A phenylalanine set in a loop, directly after an arginine, is the most distinctive residue of this site on yphF, an ABC transporter periplasmic binding protein from Bacillaceae. Around it, strands and helices contribute a mix of hydrophobic and charged side chains. The binder is a helical minibinder of 73 residues. Nothing here was measured at the bench: every structure and outcome comes from computational prediction.

Target sequence: MTLKKLLLLTFALFLLTGCLYPDEQKAENQVPYKEQILSVQHAVVQYRLENQALPVQQREAETNVFQQNVVNFQKLIPKYLQQPPGNSFESGGIFQYVLVNVEEDPQVKLIDLTMTRGIQEFQRAVNEYRRKNRFAPVQEVVATGVFLLDHEKLNLKEQPTVKSPFHPDHRLPLFIDGDGQVIVDYTIDIIYALNKFEHSYSEGDDVRGILIDNFLFIPAYSVPYTLEEGMVVFSGR

Starting binder: MSKEEKKIFKELKKTLKEMVENIDKYSKEEIKEILEYYVKVLPVGFLLRDIIEGIDELSKEELKEIFKEIIKL

Predicted structure:
């Protein structure tokens, strides 16, 4: 390999690290994820072309839309991918690899599984309280189908939150939906992204798309959001 | 919530307040029927569903305390 070809290859690798992400702090923090995502993305594309199917796990019909299409690495290995990414759940890591936009152009995204532990712990506390008391300890009706619970009645020291996968300084409140399931409030992340990235959303649109389009993660455990008078609100259906 | 949903929720609170003050005048079956109505017309049926399902296991004093919590919302 000539020195020029090596320099061009090195230059191309630097370009790949910066062009898909919003700024140097986020791109730098996500460079290992970006390269791993692209590797899985290429494997998924090849699998789909050859097999006329997606390399996904079987899921229950009522599974959340963002969690419906979890990558099945056993279908990709060894022909399309040598091993699961080191940061994947399958390799002992903290990220679940999922597909979105599967009807048109399947895209690989991540779920940060560290948030799942906090969600499951809160869900168990809520379920136990409801079983014992026959009532959820609602403190506020935040929106149609979105409830804030009184954390003190659940024997929690503070309102439960999880770390945002979209911003290092954001913590996201946990609420309960109309079916008693824990949901994550991504409002602060959506506002941040709508102010940072170009978009053409209008009232009635599901603005969770701003997160999906501009980050490596999906807004797991979310309900729909829209714009009303320029404000990010839960859609309420 | 919508304007209509907020209006119906205020009516629920008023109904619950009356039942708290007069709980002995209601049978559990009457209370259940009233709550079932609001489950049908409000998207906040989550608040009432556990009560309806467990009403036979709840005393009227326990129902009063639960209703007082909903009234505060």
């Amino acid at each position: 390999m000539t020195l020029k070809k090596l320099l061009l290859l090195t230059f191309a690798l630097f370009l790949l690290t910066g062009c898909l992400y919003p700024d140097e702090q986020k791109a730098e923090n996500q460079v290992p994820y970006k390269e791993q995502i692209l590797s899985v993305q290429h494997a998924v594309v090849q699998y789909r072309l050859e097999n006329q199917a997606l390399p996904v796990q079987q899921r229950e019909a009522e599974t959340n839309v963002f969690q419906q299409n979890v990558v099945n690495f056993q279908k990709l290995i060894p022909k399309y991918l040598q091993q699961p990414p080191g940061n994947s759940f399958e390799s002992g890591g903290i990220f679940q690899y999922v597909l979105v936009n599967v009807e048109e152009d399947p895209q690989v995204k991540l779920i940060d599984l560290t948030m799942t532990r906090g969600i499951q712990e809160f869900q168990r506390a809520v379920n136990e309280y409801r079983r014992k008391n026959r009532f959820a300890p609602v403190q506020e009706v935040v929106a149609t189908g979105v409830f804030l619970l009184d954390h003190e009645k659940l024997n929690l020291k503070e309102q439960p939150t999880v770390k945002s996968p979209f911003h290092p300084d954001h913590r996201l409140p946990l609420f309960i939906d109309g079916d008693g399931q824990v949901i994550v409030d991504y409002t602060i992340d959506i506002i941040y992204a709508l102010n940072k990235f170009e978009h053409s959303y209008s009232e009635g649109d599901d603005v969770r798309g701003i997160l999906i389009d501009n980050f490596l993660f999906i807004p797991a455990y979310s309900v729909p959001y829209t714009l009303e008078e320029g404000m990010v609100v839960f859609s309420g259906r | 919530m919508s304007k209509e949903e907020k209006k119906i929720f205020k009516e629920l609170k008023k109904t619950l307040k009356e039942m708290v003050e007069n709980i002995d005048k209601y049978s559990k079956e009457e209370i259940k029927e009233i709550l079932e109505y609001y489950v049908k017309v409000l998207p906040v049926g989550f608040l009432l569903r556990d009560i309806i399902e467990g009403i036979d296991e709840l005393s009227k004093e326990e129902l009063k305390e639960i209703f007082k919590e909903i009234i505060k919302l």

Each round makes substitutions in the parent sequence, meaning the best design so far, and is judged against it. Residues numbered up to 73 below belong to the binder, and those numbered 130 or higher to the target.

## Round 1: F46S/L47Y

F46S/L47Y is expected to reduce affinity sharply. In the parent sequence, F46 on the binder's third helix lies against the target's R130, A136, V138, F147, I176, G178 and G180, while neighbouring L47 touches V138. The variant cannot be placed reliably on the target. Serine would leave a largely nonpolar patch uncovered and tyrosine may crowd V138, but their effects cannot be separated. The starting design remains the parent sequence.

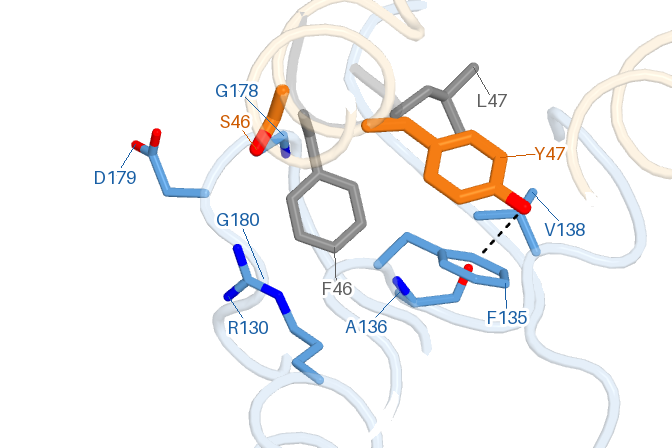
F46S/L47Y near the target's R130, A136, V138 and G178, with old side chains in gray, new ones in orange and target residues in blue. The close-ups each come from a single predicted structure, whose polar contacts are dashed; a bond that most other predictions lack is treated as absent in the text.

## Round 2: E5D/E69Y

With E5D/E69Y, predicted affinity increases. E69, on the fourth helix, rests against the target's F135 and forms a salt bridge with K153. Tyrosine gives up that charge pair but still touches both residues, extends to P137 and V138, and hydrogen bonds to the backbone of P137. Binder D50 also gains contact with F135.

On the first helix, the shorter D5 loses the hydrogen bond that E5 makes to the target's T144. The broader coverage by the aromatic ring is therefore the likelier source of the gain, though it is not tested alone. Both substitutions are carried forward.

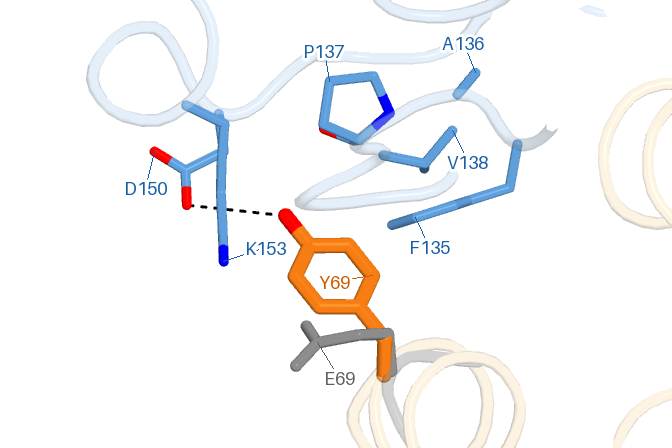
E69Y beside the target's F135, P137, V138 and K153.

## Round 3: F46Y/L58Q

F46Y/L58Q is predicted to be very harmful, and no dependable arrangement of the complex emerges. Tyrosine adds only a hydroxyl to F46, but that group might be buried without a partner near the target's F147 and I176. Glutamine replaces L58, a loop residue lying along the target's R134, with something more polar. Either could be responsible, and neither is kept.

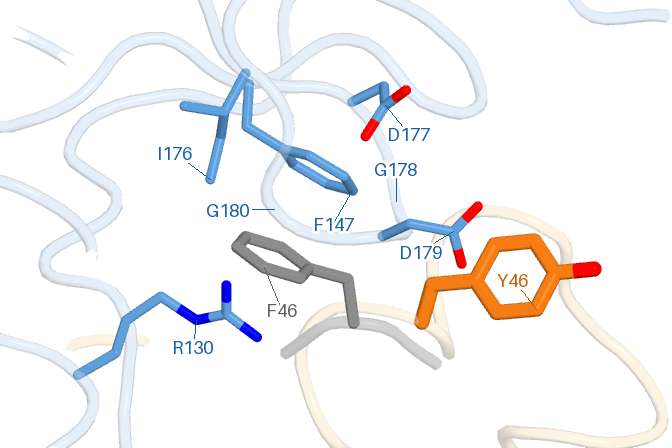
F46Y among the target's R130, F147, I176 and G178.

## Round 4: F46L

Predicted affinity decreases with F46L alone. Leucine still reaches the target's A136, F147, I176 and G178, but no longer R130 or G180. Farther away, binder M1 loses contact with T144, and F9 with V141. Hydrophobicity alone seems insufficient here: the flat phenyl ring probably spans the patch in a way that a smaller, branched side chain cannot. F46 stays.

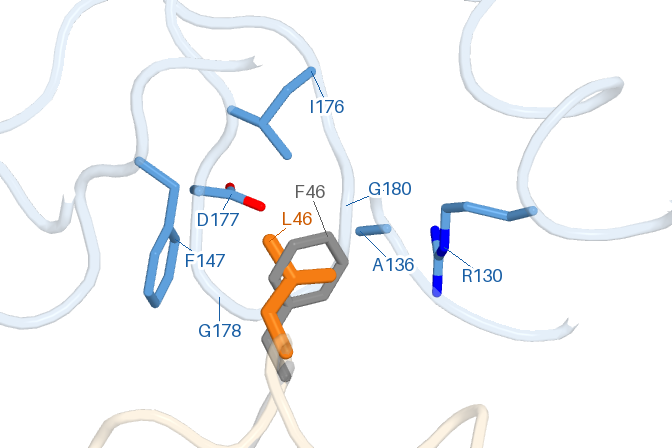
F46L with the target's R130, A136, F147, I176 and G180.

## Round 5: D50E

The single substitution D50E is expected to reduce affinity greatly. D50, a turn along the helix from F46, forms a salt bridge with the target's R130 and sits against R134 and F135. Glutamate carries the same charge, yet the model finds no convincing binding position for the variant. This suggests a tight geometric requirement, with one extra methylene enough to misplace the carboxylate. The parent sequence keeps aspartate.

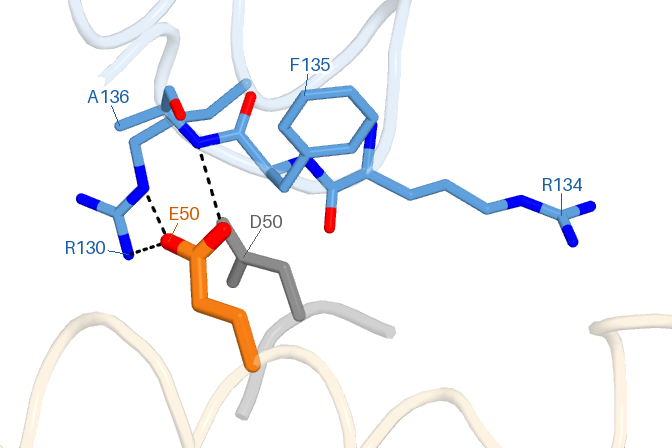
D50E next to the target's R130, R134 and F135.

## Round 6: D50L/E53D

For D50L/E53D, predicted affinity falls steeply, and the binder's placement is again uncertain. Leucine is branched like aspartate but cannot pair with R130, and it would put a nonpolar group beside two target arginines. E53, on the same helix, only grazes R134. Given round 5, position 50 is the stronger suspect, although E53D may contribute. Both are discarded.

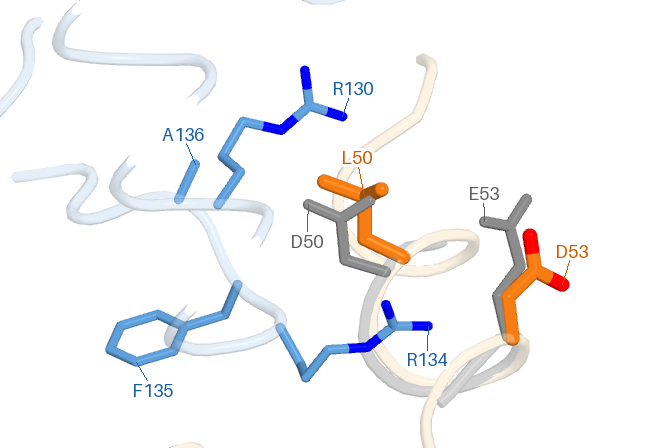
D50L/E53D, laid onto the parent sequence's pose, with the target's R130, R134 and F135.

## Round 7: V44L

V44L is predicted to be harmless, with no clear benefit. Valine and leucine at this binder loop position both touch the target's F147, and the larger side chain finds no new partner. The spot appears to accept either aliphatic residue. The parent sequence is unchanged.

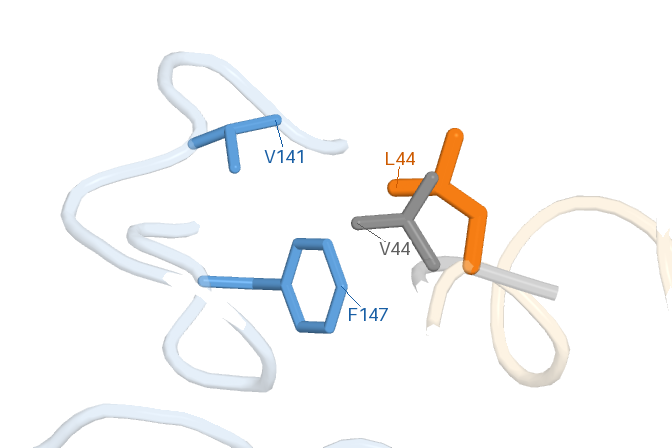
V44L near the target's V141 and F147.

## Round 8: F46Q/I51L

F46Q/I51L is expected to reduce affinity. Of the patch that F46 covers, glutamine touches only G178. Position 51, on the third helix, keeps its hydrogen bond to the target's R134, as suits a bond between two backbones.

The surroundings shift as well. Binder L47 trades V138 for F135 and G178, and I70 reaches F135, while R49 loses its hydrogen bond to G178 and D50 its contact with F135. Loss of the ring is the plausible cause, in line with round 4, but I51L is not isolated. Neither substitution goes forward.

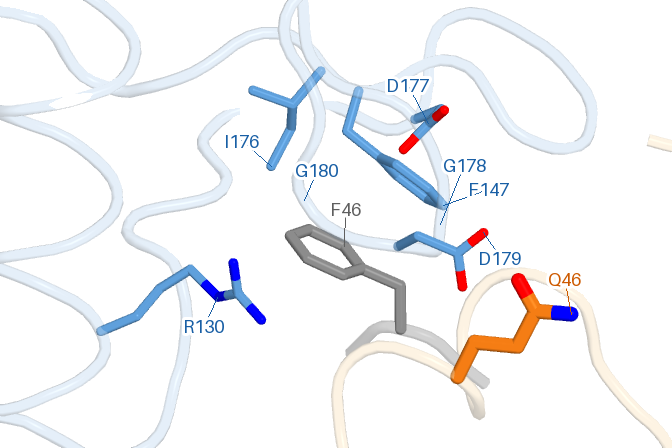
F46Q with the target's R130, F147, I176 and G178.

## Round 9: L42E

L42E is expected to enhance affinity substantially. L42, in a binder loop, has no consistent contact with the target, and glutamate only brushes T144 and R237. Elsewhere, binder D5 now hydrogen bonds to T144 and D50 fits more closely against R130, while V44 loses F147.

These modest changes do not fully explain so large an effect. An acid may suit the neighbourhood of R237 better than leucine does, or help the loop settle, but no salt bridge is seen. E42 joins the parent sequence.

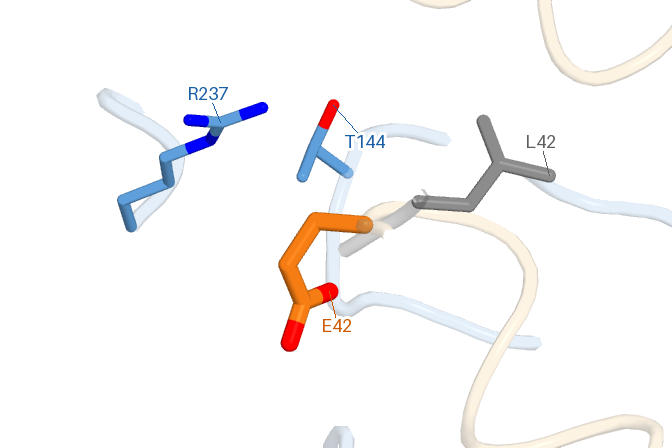
L42E near the target's T144 and R237.

## Round 10: F46W/L58H

Predicted affinity drops with F46W/L58H. Tryptophan retains the partners of F46 and adds the target's V138 and L149. Histidine stays against R134 and hydrogen bonds to its backbone. Binder I51 also gains F135 and E57 gains R134, while Y69 loses its hydrogen bond to the P137 backbone.

The interface looks richer, so the contacts do not account for the result. The bulkier indole might seat the helix less well, though histidine could equally be at fault. The parent sequence stands.

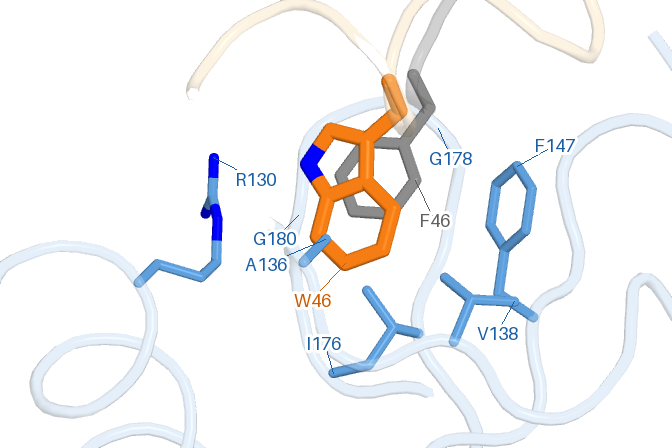
F46W among the target's R130, A136, V138, F147 and I176.

## Round 11: M1E/R49N

M1E/R49N is predicted to be strongly harmful. M1, at the binder's N terminus, lies against the target's V141 and A143, and R49 on the third helix hydrogen bonds to the backbone of G178. Neither replacement holds a lasting contact. Asparagine removes a positive charge close to the target's R130, but is probably too short to reach G178, and glutamate is a poor match for valine and alanine. How the loss divides between them is unknown, and both are dropped.

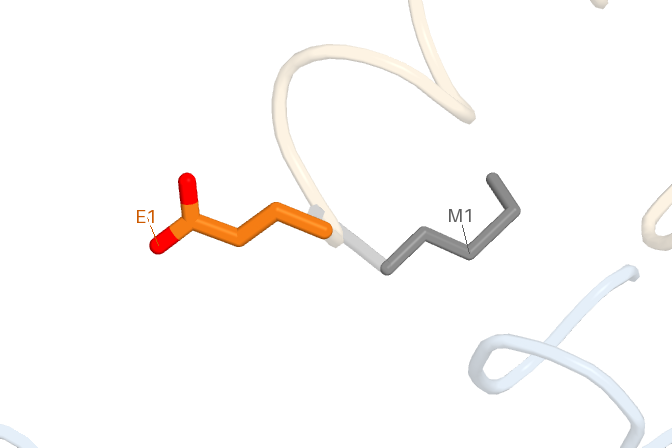
M1E, with the old binder laid onto the new pose and no target residue near enough to be drawn.

## Round 12: L73M

L73M is expected to reduce affinity. The binder's C-terminal leucine touches the target's V138 and Q139, whereas methionine keeps only V138. Losing Q139 may be the cost of this more flexible, unbranched side chain. The substitution is not retained.

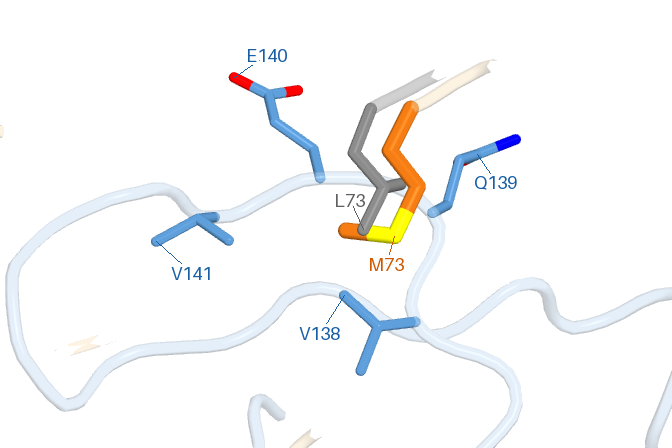
L73M beside the target's V138 and Q139.

## Round 13: P43S/L73Q

Predicted affinity rises with P43S/L73Q. In the binder loop, proline rests on the target's T144, while serine makes only glancing contact with V141, T144 and F147. Q73 keeps Q139 and gives up V138, the reverse of methionine in round 12, which hints that Q139 is the more useful partner.

The new contacts arise elsewhere. Binder M1 forms a backbone hydrogen bond with V142, I51 meets F135, and Y69 lets go of V138 and hydrogen bonds to D150. A small resettling of the binder may underlie the gain, which cannot be assigned to either substitution. Both enter the parent sequence.

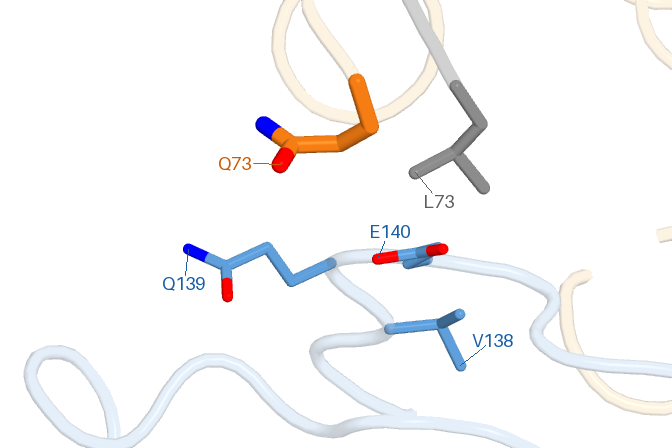
L73Q with the target's V138, Q139 and E140.

## Round 14: Y69K/Q73N

Y69K/Q73N is expected to reduce affinity by a wide margin. Y69 covers the target's F135, P137, D150 and K153 and hydrogen bonds to D150. Lysine keeps only F135 and would bring a like charge toward K153. N73 leaves Q139 for hydrogen bonds to K153 and the V138 backbone.

Binder D5 now touches T144 more closely and I70 reaches F135, but D50 and I51 lose F135, and E57 loses a salt bridge with R134. The result fits an important role for tyrosine without isolating it. Y69 and Q73 remain.

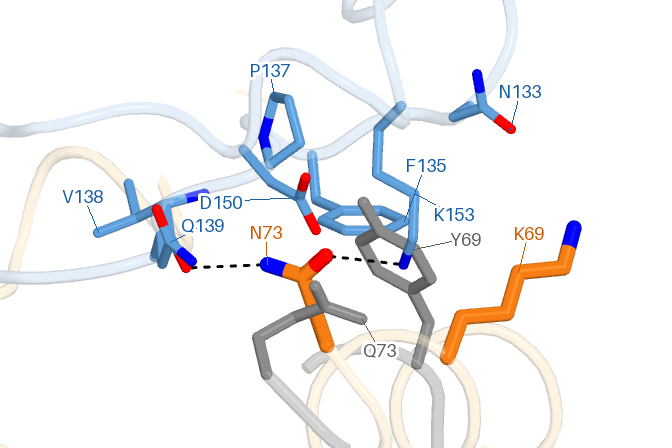
Y69K/Q73N near the target's F135, P137, Q139, D150 and K153, with the old binder laid onto the new pose.

## Round 15: E42R/L58R

E42R/L58R brings a large decrease in predicted affinity. R42 touches the target's T144, as E42 does by this stage. R58 stays against R134 and adds hydrogen bonds to the backbones of N133 and R134. The contacts alone do not explain the decline, but charge might, since the new arginines lie near the target's R237 and R134. Neither is adopted.

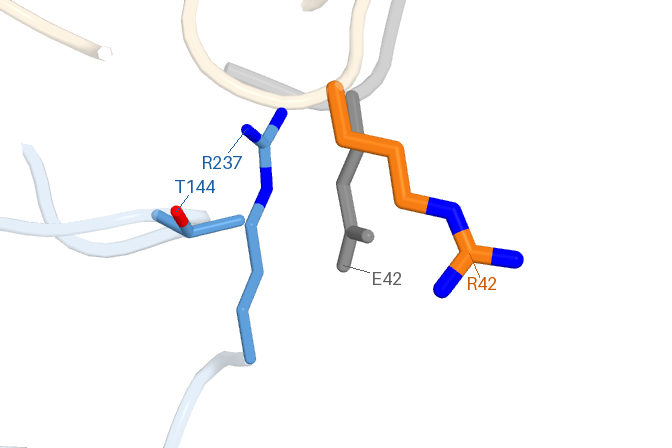
E42R near the target's T144 and R237.

## Round 16: E42W/L47V

E42W/L47V is predicted to be highly harmful, leaving no trustworthy model of the complex. Tryptophan replaces the acid beside the target's T144 with a bulky ring. Valine is shorter than L47, which now touches V138 and F147, and is less favourable in a helix. Either change could unseat the binder, and the parent sequence is retained.

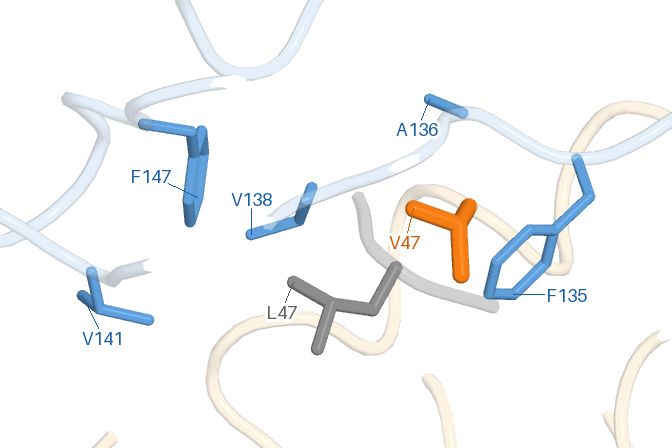
L47V with the target's F135, V138 and F147.

## What this target favors

The best design comes from round 13 and carries E5D/L42E/P43S/E69Y/L73Q. Its predicted affinity is far higher than that of the starting design, and its interface is modelled with confidence.

Final binder: MSKEDKKIFKELKKTLKEMVENIDKYSKEEIKEILEYYVKVESVGFLLRDIIEGIDELSKEELKEIFKYIIKQ

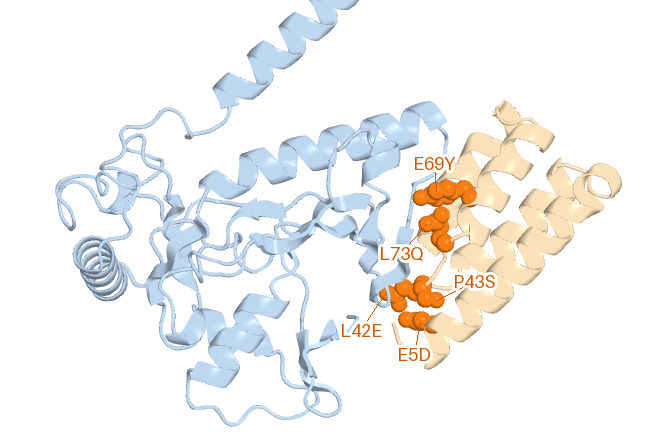
The final complex, with the target in pale blue, the binder in pale orange and side chains that differ from the start as orange spheres.

The predictions favor a core built on the binder's third helix: phenylalanine at 46, spanning the target from R130 to F147, I176 and G180, and aspartate at 50, paired with R130. Even the conservative F46L and D50E are predicted to be harmful. Beside them, L47 covers V138 and F147, and R49 reaches the G178 backbone. Both are worth keeping, although each is changed only alongside another residue.

Around the target's F135, the favored arrangement has I51, I66 and a tyrosine at 69 that also reaches P137, D150 and K153. E57 and L58 attend to R134. At the edges, the predictions favor glutamate at 42, the only improvement traced to a single substitution, with M1 against V141 and D5 bonded to T144. S43 and Q73 are supported as a pair, and position 44 accepts valine or leucine.

The models argue against resizing the side chains at 46 and 50 and, less directly, against adding positive charge near the target's R134, K153 or R237. Extra contacts that come with more bulk or like charge do not ensure higher predicted affinity.